# Substitutions in a minibinder against Gluconobacter flagellin

An aspartate on a helix of Gluconobacter flagellin, the building block of the bacterial flagellar filament, meets a serine and two arginines of a 70-residue minibinder. Every structure and binding effect described here is a computational prediction, not a measurement.

Target sequence: MASVALPVLFQGTAIQLGRALKECQMLEQLALSRVAKKDTTTLQSFDSLMQTIEQFTLLFQRLAVQKDIQNMTMNSEAVDRMTLAVLREALAGENSSSPQNAGDIELF

Starting binder: MTRIQRRLAEVRRLQAELEARHAREPASERKASLYRIATRVYDYIMQQGEAATDDAIDLHMELVRQYRAA

In silico complex, binder last:
Amino acid sequence: MASVALPVLFQGTAIQLGRALKECQMLEQLALSRVAKKDTTTLQSFDSLMQTIEQFTLLFQRLAVQKDIQNMTMNSEAVDRMTLAVLREALAGENSSSPQNAGDIELF
Amino acid sequence: MTRIQRRLAEVRRLQAELEARHAREPASERKASLYRIATRVYDYIMQQGEAATDDAIDLHMELVRQYRAA
Repeated sequence: MASVALPVLFQGTAIQLGRALKECQMLEQLALSRVAKKDTTTLQSFDSLMQTIEQFTLLFQRLAVQKDIQNMTMNSEAVDRMTLAVLREALAGENSSSPQNAGDIELF
Repeated sequence: MTRIQRRLAEVRRLQAELEARHAREPASERKASLYRIATRVYDYIMQQGEAATDDAIDLHMELVRQYRAA
């Protein structure tokens, strides 16, 4: 059974959310270059989306460095089912998809 | 000073006043949202410099007005 380290999963998630936030910022700048009227509704929708993404980014950054989870792993099934390969690979970590380490912690 | 330089100076003044006001007051969610939006539009305008359009500048001024009315 494949496993993933929780710090790796959380940090990978934070990185991907940060990339999504950057893309939203770039899309907003494009919209501003084309603004032809004083319509603030679209900007309010961008703000709501960007705030949500930013808060999740910060949450997962904080989760990734929590001391009590640094040695924890979990079953990788949910990550393995992701359909975007770049996300699946990023969340599985570059160095942590190993089945050998899950048993010691799971004795609870 | 050129017309665009005058408009940019007014945008800077309005943004500085907005920042000071926002720092002094507890803000509703609506004011907080308008502040974030206005600040991002301000940053865009300053990145454009003299290439900034009147529409972008007018948008910033409208966001400041909406903040004060909220």

That aspartate is target D47, and its partners are S33, R36 and R40 on binder helix 2. Binder helix 3 lies along the target loop from V35 to D39 and the helix that follows. Each candidate is made from the reference, the best design so far, and compared with it.

## D to N at position 55, L to V at position 59

On helix 3, D55 rests against target V35 and A36, and L59 against target L43. The pair of substitutions is predicted to be neutral, so the starting design remains the reference. N55 hydrogen-bonds to the backbone of target L32 and V35, V59 meets target K37, and binder Y44 reaches target Q29. These gains may offset the lost packing against L43.

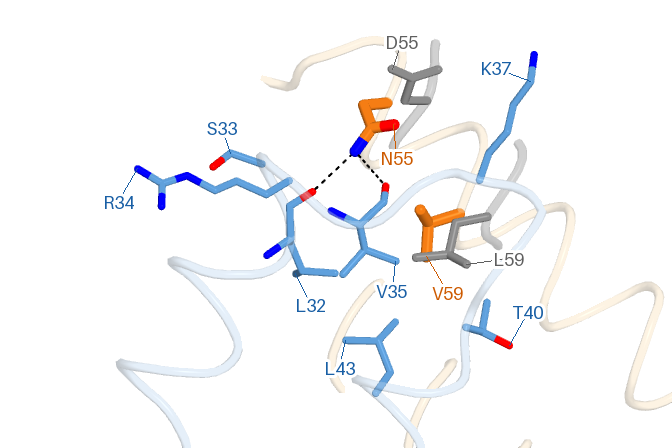
D to N at position 55 and L to V at position 59, with old side chains gray, new ones orange, and target residues, including L32, V35, K37 and L43, blue. These views use one predicted model apiece and draw its polar contacts as dashes; the text follows the consensus of the predictions, so the two can differ.

## R to H at position 36, L to M at position 63

R36 forms a salt bridge with target D47 and lies against Q51, while L63, on helix 3, touches target T40. This candidate is predicted to bind far worse and cannot be placed reliably on the target. A shorter, mostly uncharged histidine probably loses the salt bridge, though either substitution could be responsible.

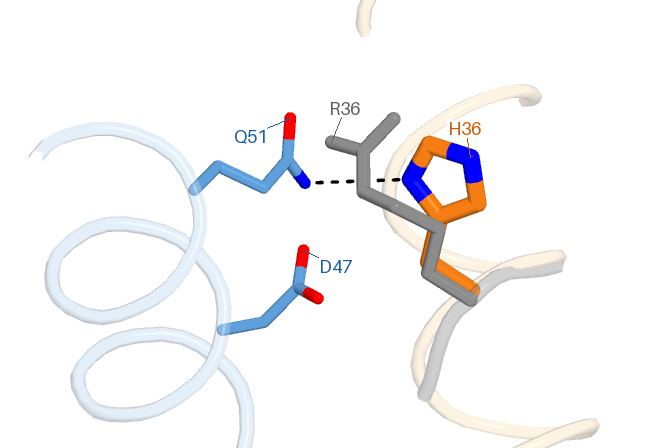
R to H at position 36, with target D47 and Q51.

## S to F at position 33

The S33 hydroxyl hydrogen-bonds to target D47. Phenylalanine is computed to be highly unfavorable. No dependable binding geometry emerges, plausibly because the ring removes a hydrogen bond and crowds a charged group with nonpolar bulk.

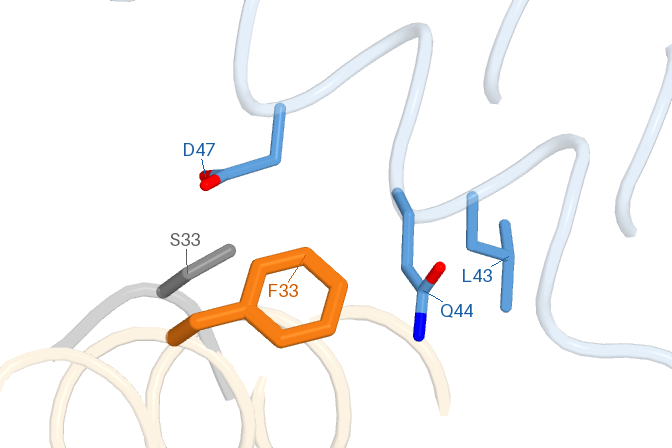
S to F at position 33, with target L43, Q44 and D47.

## L to F at position 63

L63 sits against target T40. With phenylalanine there, the candidate is expected to be a stronger binder and becomes the reference. F63 touches both T40 and L43 of the target; binder L59 also gains T40, while binder D55 eases off target V35. The larger ring probably covers this partly nonpolar patch more fully.

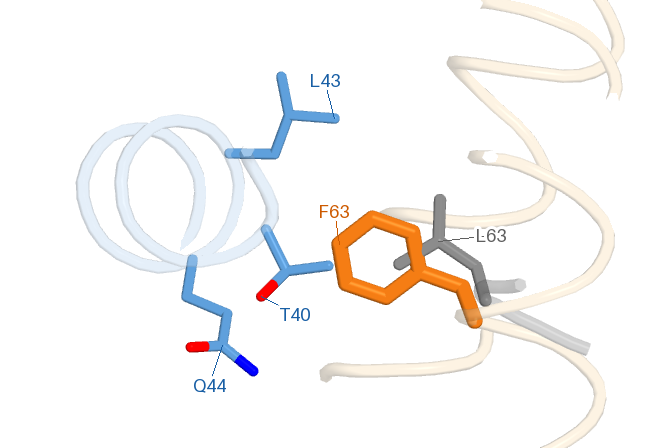
L to F at position 63, with target T40, L43 and Q44.

## R to Q at position 36, F to V at position 63

R36 engages target D47 and Q51, and F63 covers target T40 and L43. The candidate is far inferior by the score, and its placement is uncertain. Glutamine lacks the charge and valine the reach of the residues they replace, so both may contribute.

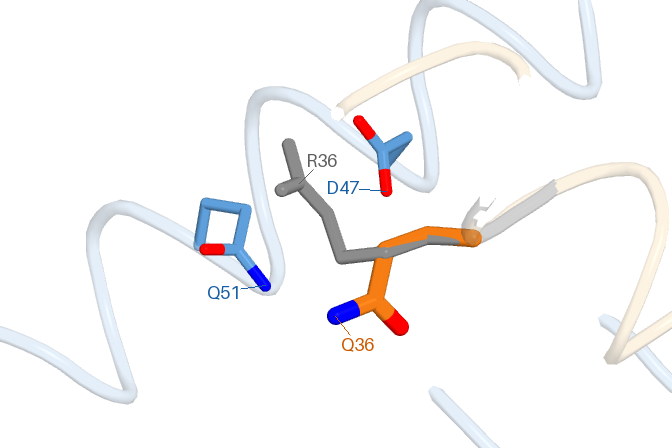
R to Q at position 36, laid onto the earlier design's pose, with target D47 and Q51.

## R to T at position 40

R40 forms salt bridges with target E28 and D47 and leans on E28 and M50. Threonine is predicted to be strongly deleterious. No reliable complex results, presumably because a short, neutral side chain cannot span the two acids.

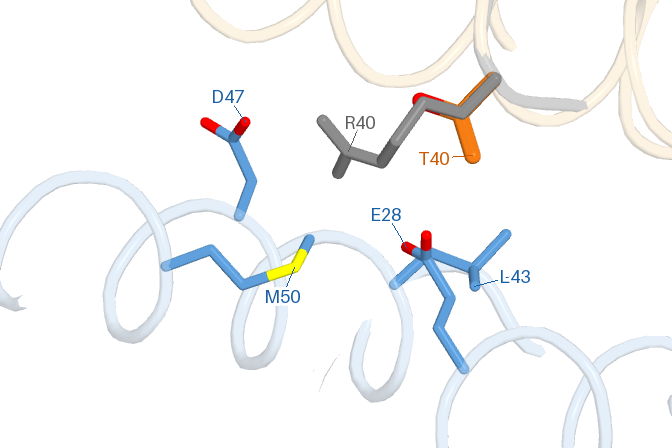
R to T at position 40, laid onto the earlier design's pose, with target E28, D47 and M50.

## R to A at position 36, V to A at position 41

R36 contacts target D47 and Q51, while V41, on the same helix, only grazes target L32 and L43. The candidate is expected to be a much weaker binder, with no well-defined position on the target. Losing the salt bridge would fit all three replacements of R36, but each comes with a second substitution.

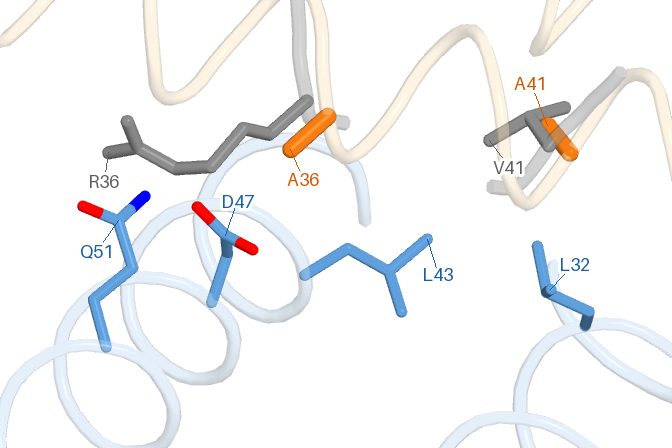
R to A at position 36 and V to A at position 41, with target L32, L43, D47 and Q51.

## D to N at position 55, L to V at position 59, alongside F63

In the current reference, D55 only brushes target V35, A36 and K37, and L59 lies against target V35, T40 and L43. The candidate is predicted to bind far better, and both substitutions join F63 in the reference.

N55 rests on target V35 and hydrogen-bonds to its backbone, while V59 lightly touches target V35, K38, D39 and L43. Binder V41 settles against target L32, and F63 reaches target Q44. An amide can donate a hydrogen bond where a carboxylate cannot, and the smaller valine may let the ring seat more closely. Neither substitution is isolated, but the same pair is neutral alongside L63, so its value appears to depend on F63.

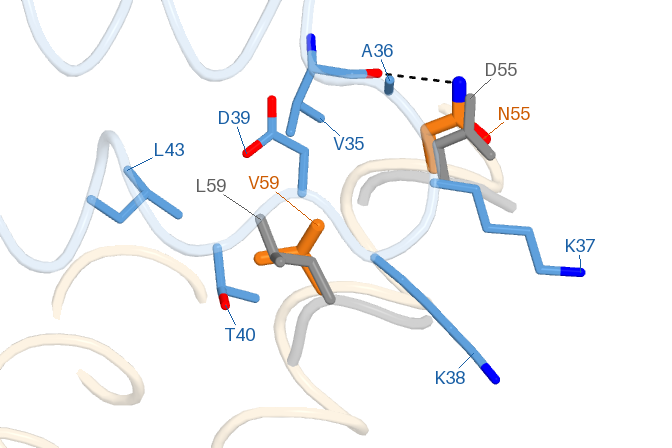
D to N at position 55 and L to V at position 59, with target V35 through T40 and L43.

## R to K at position 40

R40 links target E28 and D47 and touches M50. Lysine is computed to be very unfavorable. K40 keeps only E28; binder Y44 also loses target Q29, and N55 loses its hold on target V35. Charge alone seems insufficient: arginine's broad guanidinium group probably spans a gap that lysine's single amine cannot.

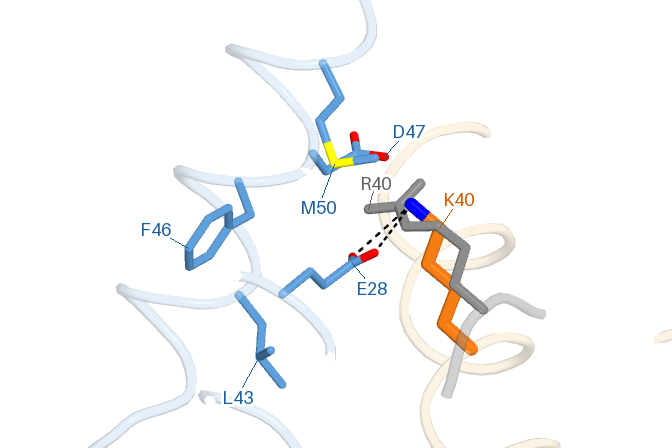
R to K at position 40, with target E28, D47 and M50.

## Q to R at position 47

Binder Q47, on helix 2, makes glancing contact with target Q29. Arginine is about level by the score and is not kept. It hydrogen-bonds to Q29, but such a bond may gain little over bonding to water.

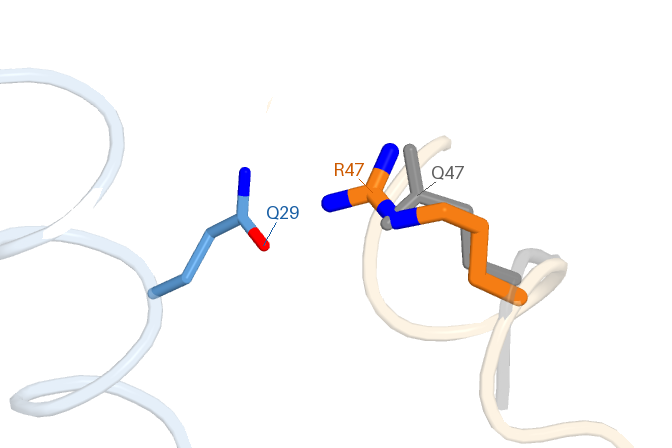
Q to R at position 47, with target Q29.

## K to Q at position 31

K31, on helix 2, has no lasting contact with the target. The substitution is predicted to be neutral, and the reference stands. Q31 finds no partner either, which likely explains the indifference.

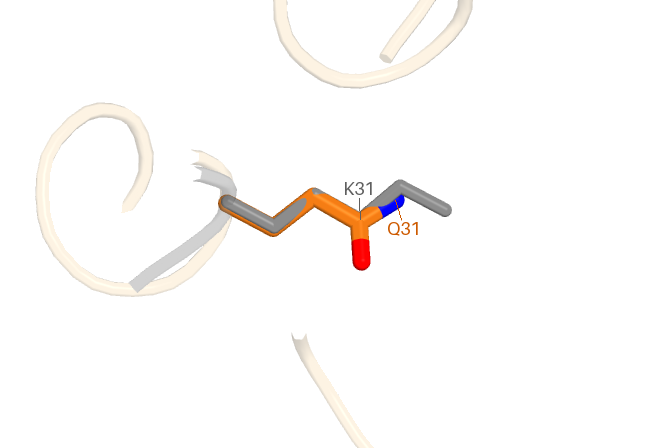
K to Q at position 31, with no target residue close enough to draw.

## R to N at position 40

R40 pairs with target E28 and D47 while resting on M50. With asparagine, the candidate is predicted to bind much worse and has no trustworthy placement. Like threonine, asparagine probably lacks both the necessary length and the charge.

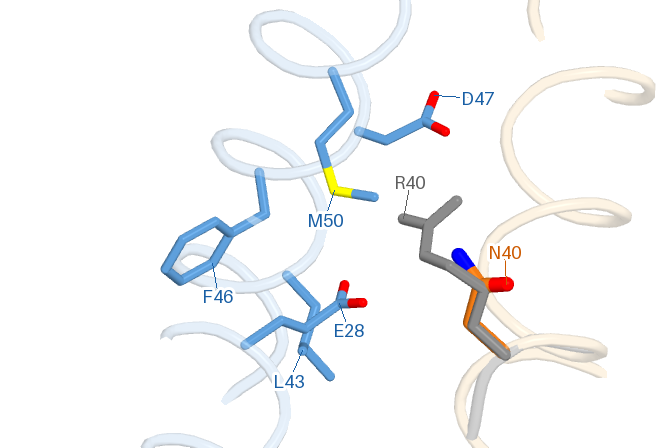
R to N at position 40, laid onto the earlier design's pose, with target E28, D47 and M50.

## D to N at position 58

D58, on helix 3, touches target K38 in the starting design but has no stable partner in the reference. Asparagine is inferior by the score. N58 has no partner either, so the contacts do not explain the result. A longer-range attraction to the target loop's lysines may be lost.

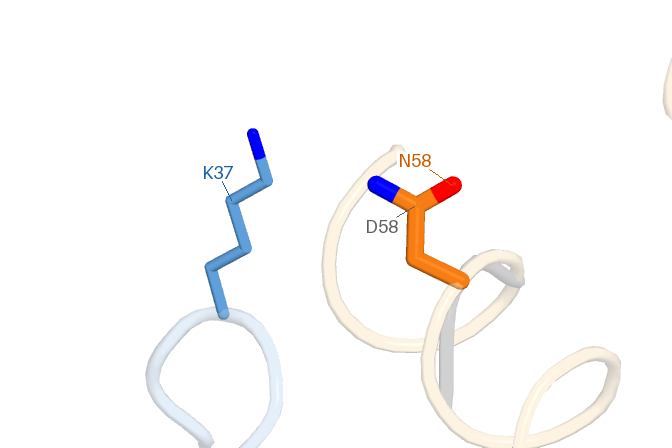
D to N at position 58, with target K37.

## V to E at position 59

V59 skims target V35, K38, D39 and L43. Glutamate is predicted to be severely deleterious. E59 presses against target K38 and L43 and hydrogen-bonds to the D39 backbone, while binder N55 loses its packing against target V35. Partly burying a charge may cost more than the new contacts repay.

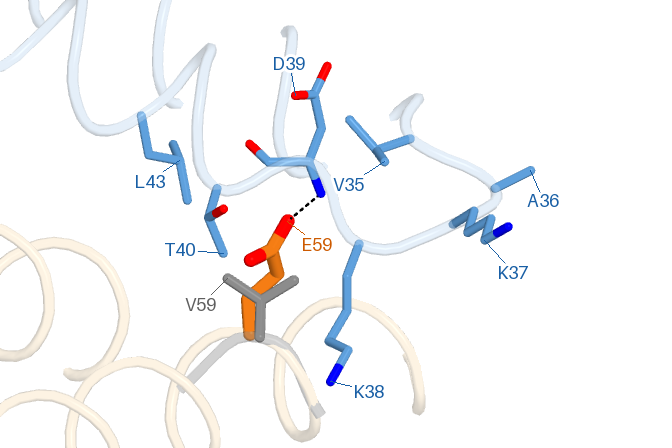
V to E at position 59, with target V35 through T40 and L43.

## Q to L at position 66

Q66, late in helix 3, lightly touches target T40 and Q44. The candidate is expected to be a weaker binder. L66 keeps those faint contacts, but packing is lost between binder Y44 and target Q29 and between binder N55 and target V35, hinting at a small shift of the binder.

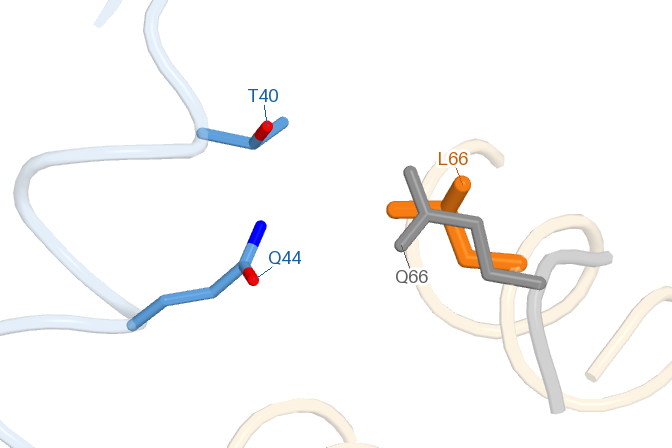
Q to L at position 66, with target T40 and Q44.

## R to K at position 40, N to Q at position 55

R40 holds target E28, D47 and M50, and N55 touches target V35 and bonds to its backbone. The pair is computed to be strongly unfavorable. K40 again keeps only E28, Q55 trades V35 for target A36, and binder Y44 loses target Q29. Lysine alone gives a large drop, so glutamine's share is unknown.

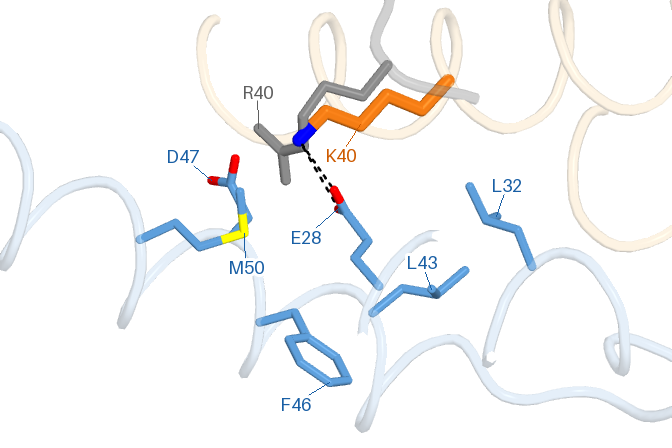
R to K at position 40, with target E28, L32, D47 and M50.

## Y to L at position 44

Y44, on helix 2, lies across target Q29, L32 and S33. Leucine is far inferior by the score, leaving no dependable model of the complex. It probably cannot cover this stretch of helix as the flat ring does.

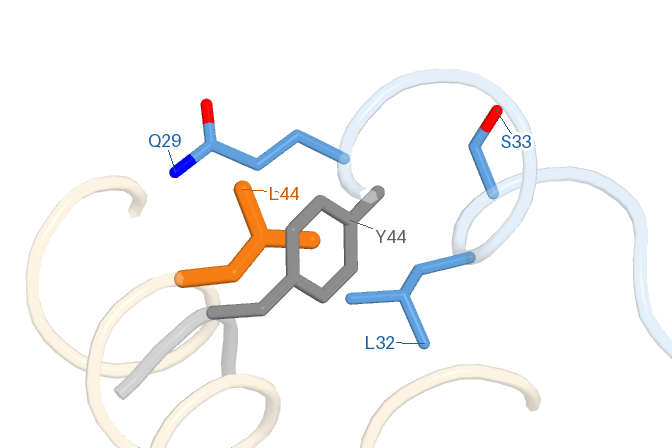
Y to L at position 44, with target Q29, L32 and S33.

## The final design

The best design carries D to N at position 55, L to V at position 59 and L to F at position 63. It is predicted to bind far better than the starting design, with a confidently modelled interface.

Final binder: MTRIQRRLAEVRRLQAELEARHAREPASERKASLYRIATRVYDYIMQQGEAATDNAIDVHMEFVRQYRAA

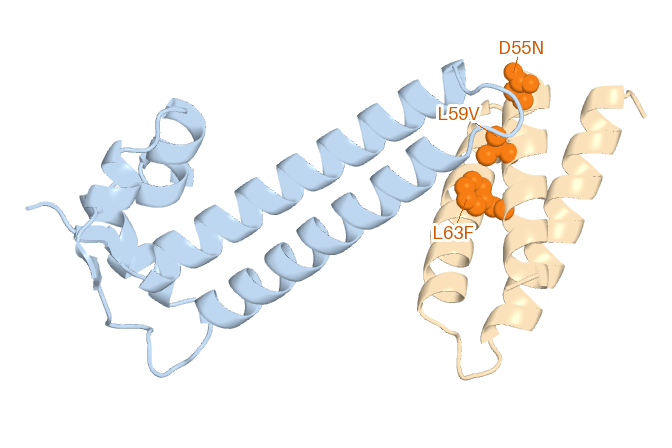
The final complex, with the target pale blue, the binder pale orange, and the changed side chains N55, V59 and F63 as orange spheres.

## What this target wants from a binder

On helix 2, the predictions favor a polar cluster around target D47: a small hydrogen-bond donor at position 33, an arginine at 40 that also reaches target E28, and probably another arginine at 36. Beside it, binder I37 and V41 supply nonpolar packing against target L43 and L32, respectively, and an aromatic ring at 44 covers target Q29, L32 and S33.

On helix 3, they favor a combination: phenylalanine at 63 over target T40, L43 and Q44, asparagine at 55 bonding to the loop backbone, and a small nonpolar residue at 59. Binder D58 and Q66 are worth keeping despite little direct contact.

The predictions argue against bulk at 33, replacing R40 even with lysine, losing the ring at 44, and placing an acid at 59.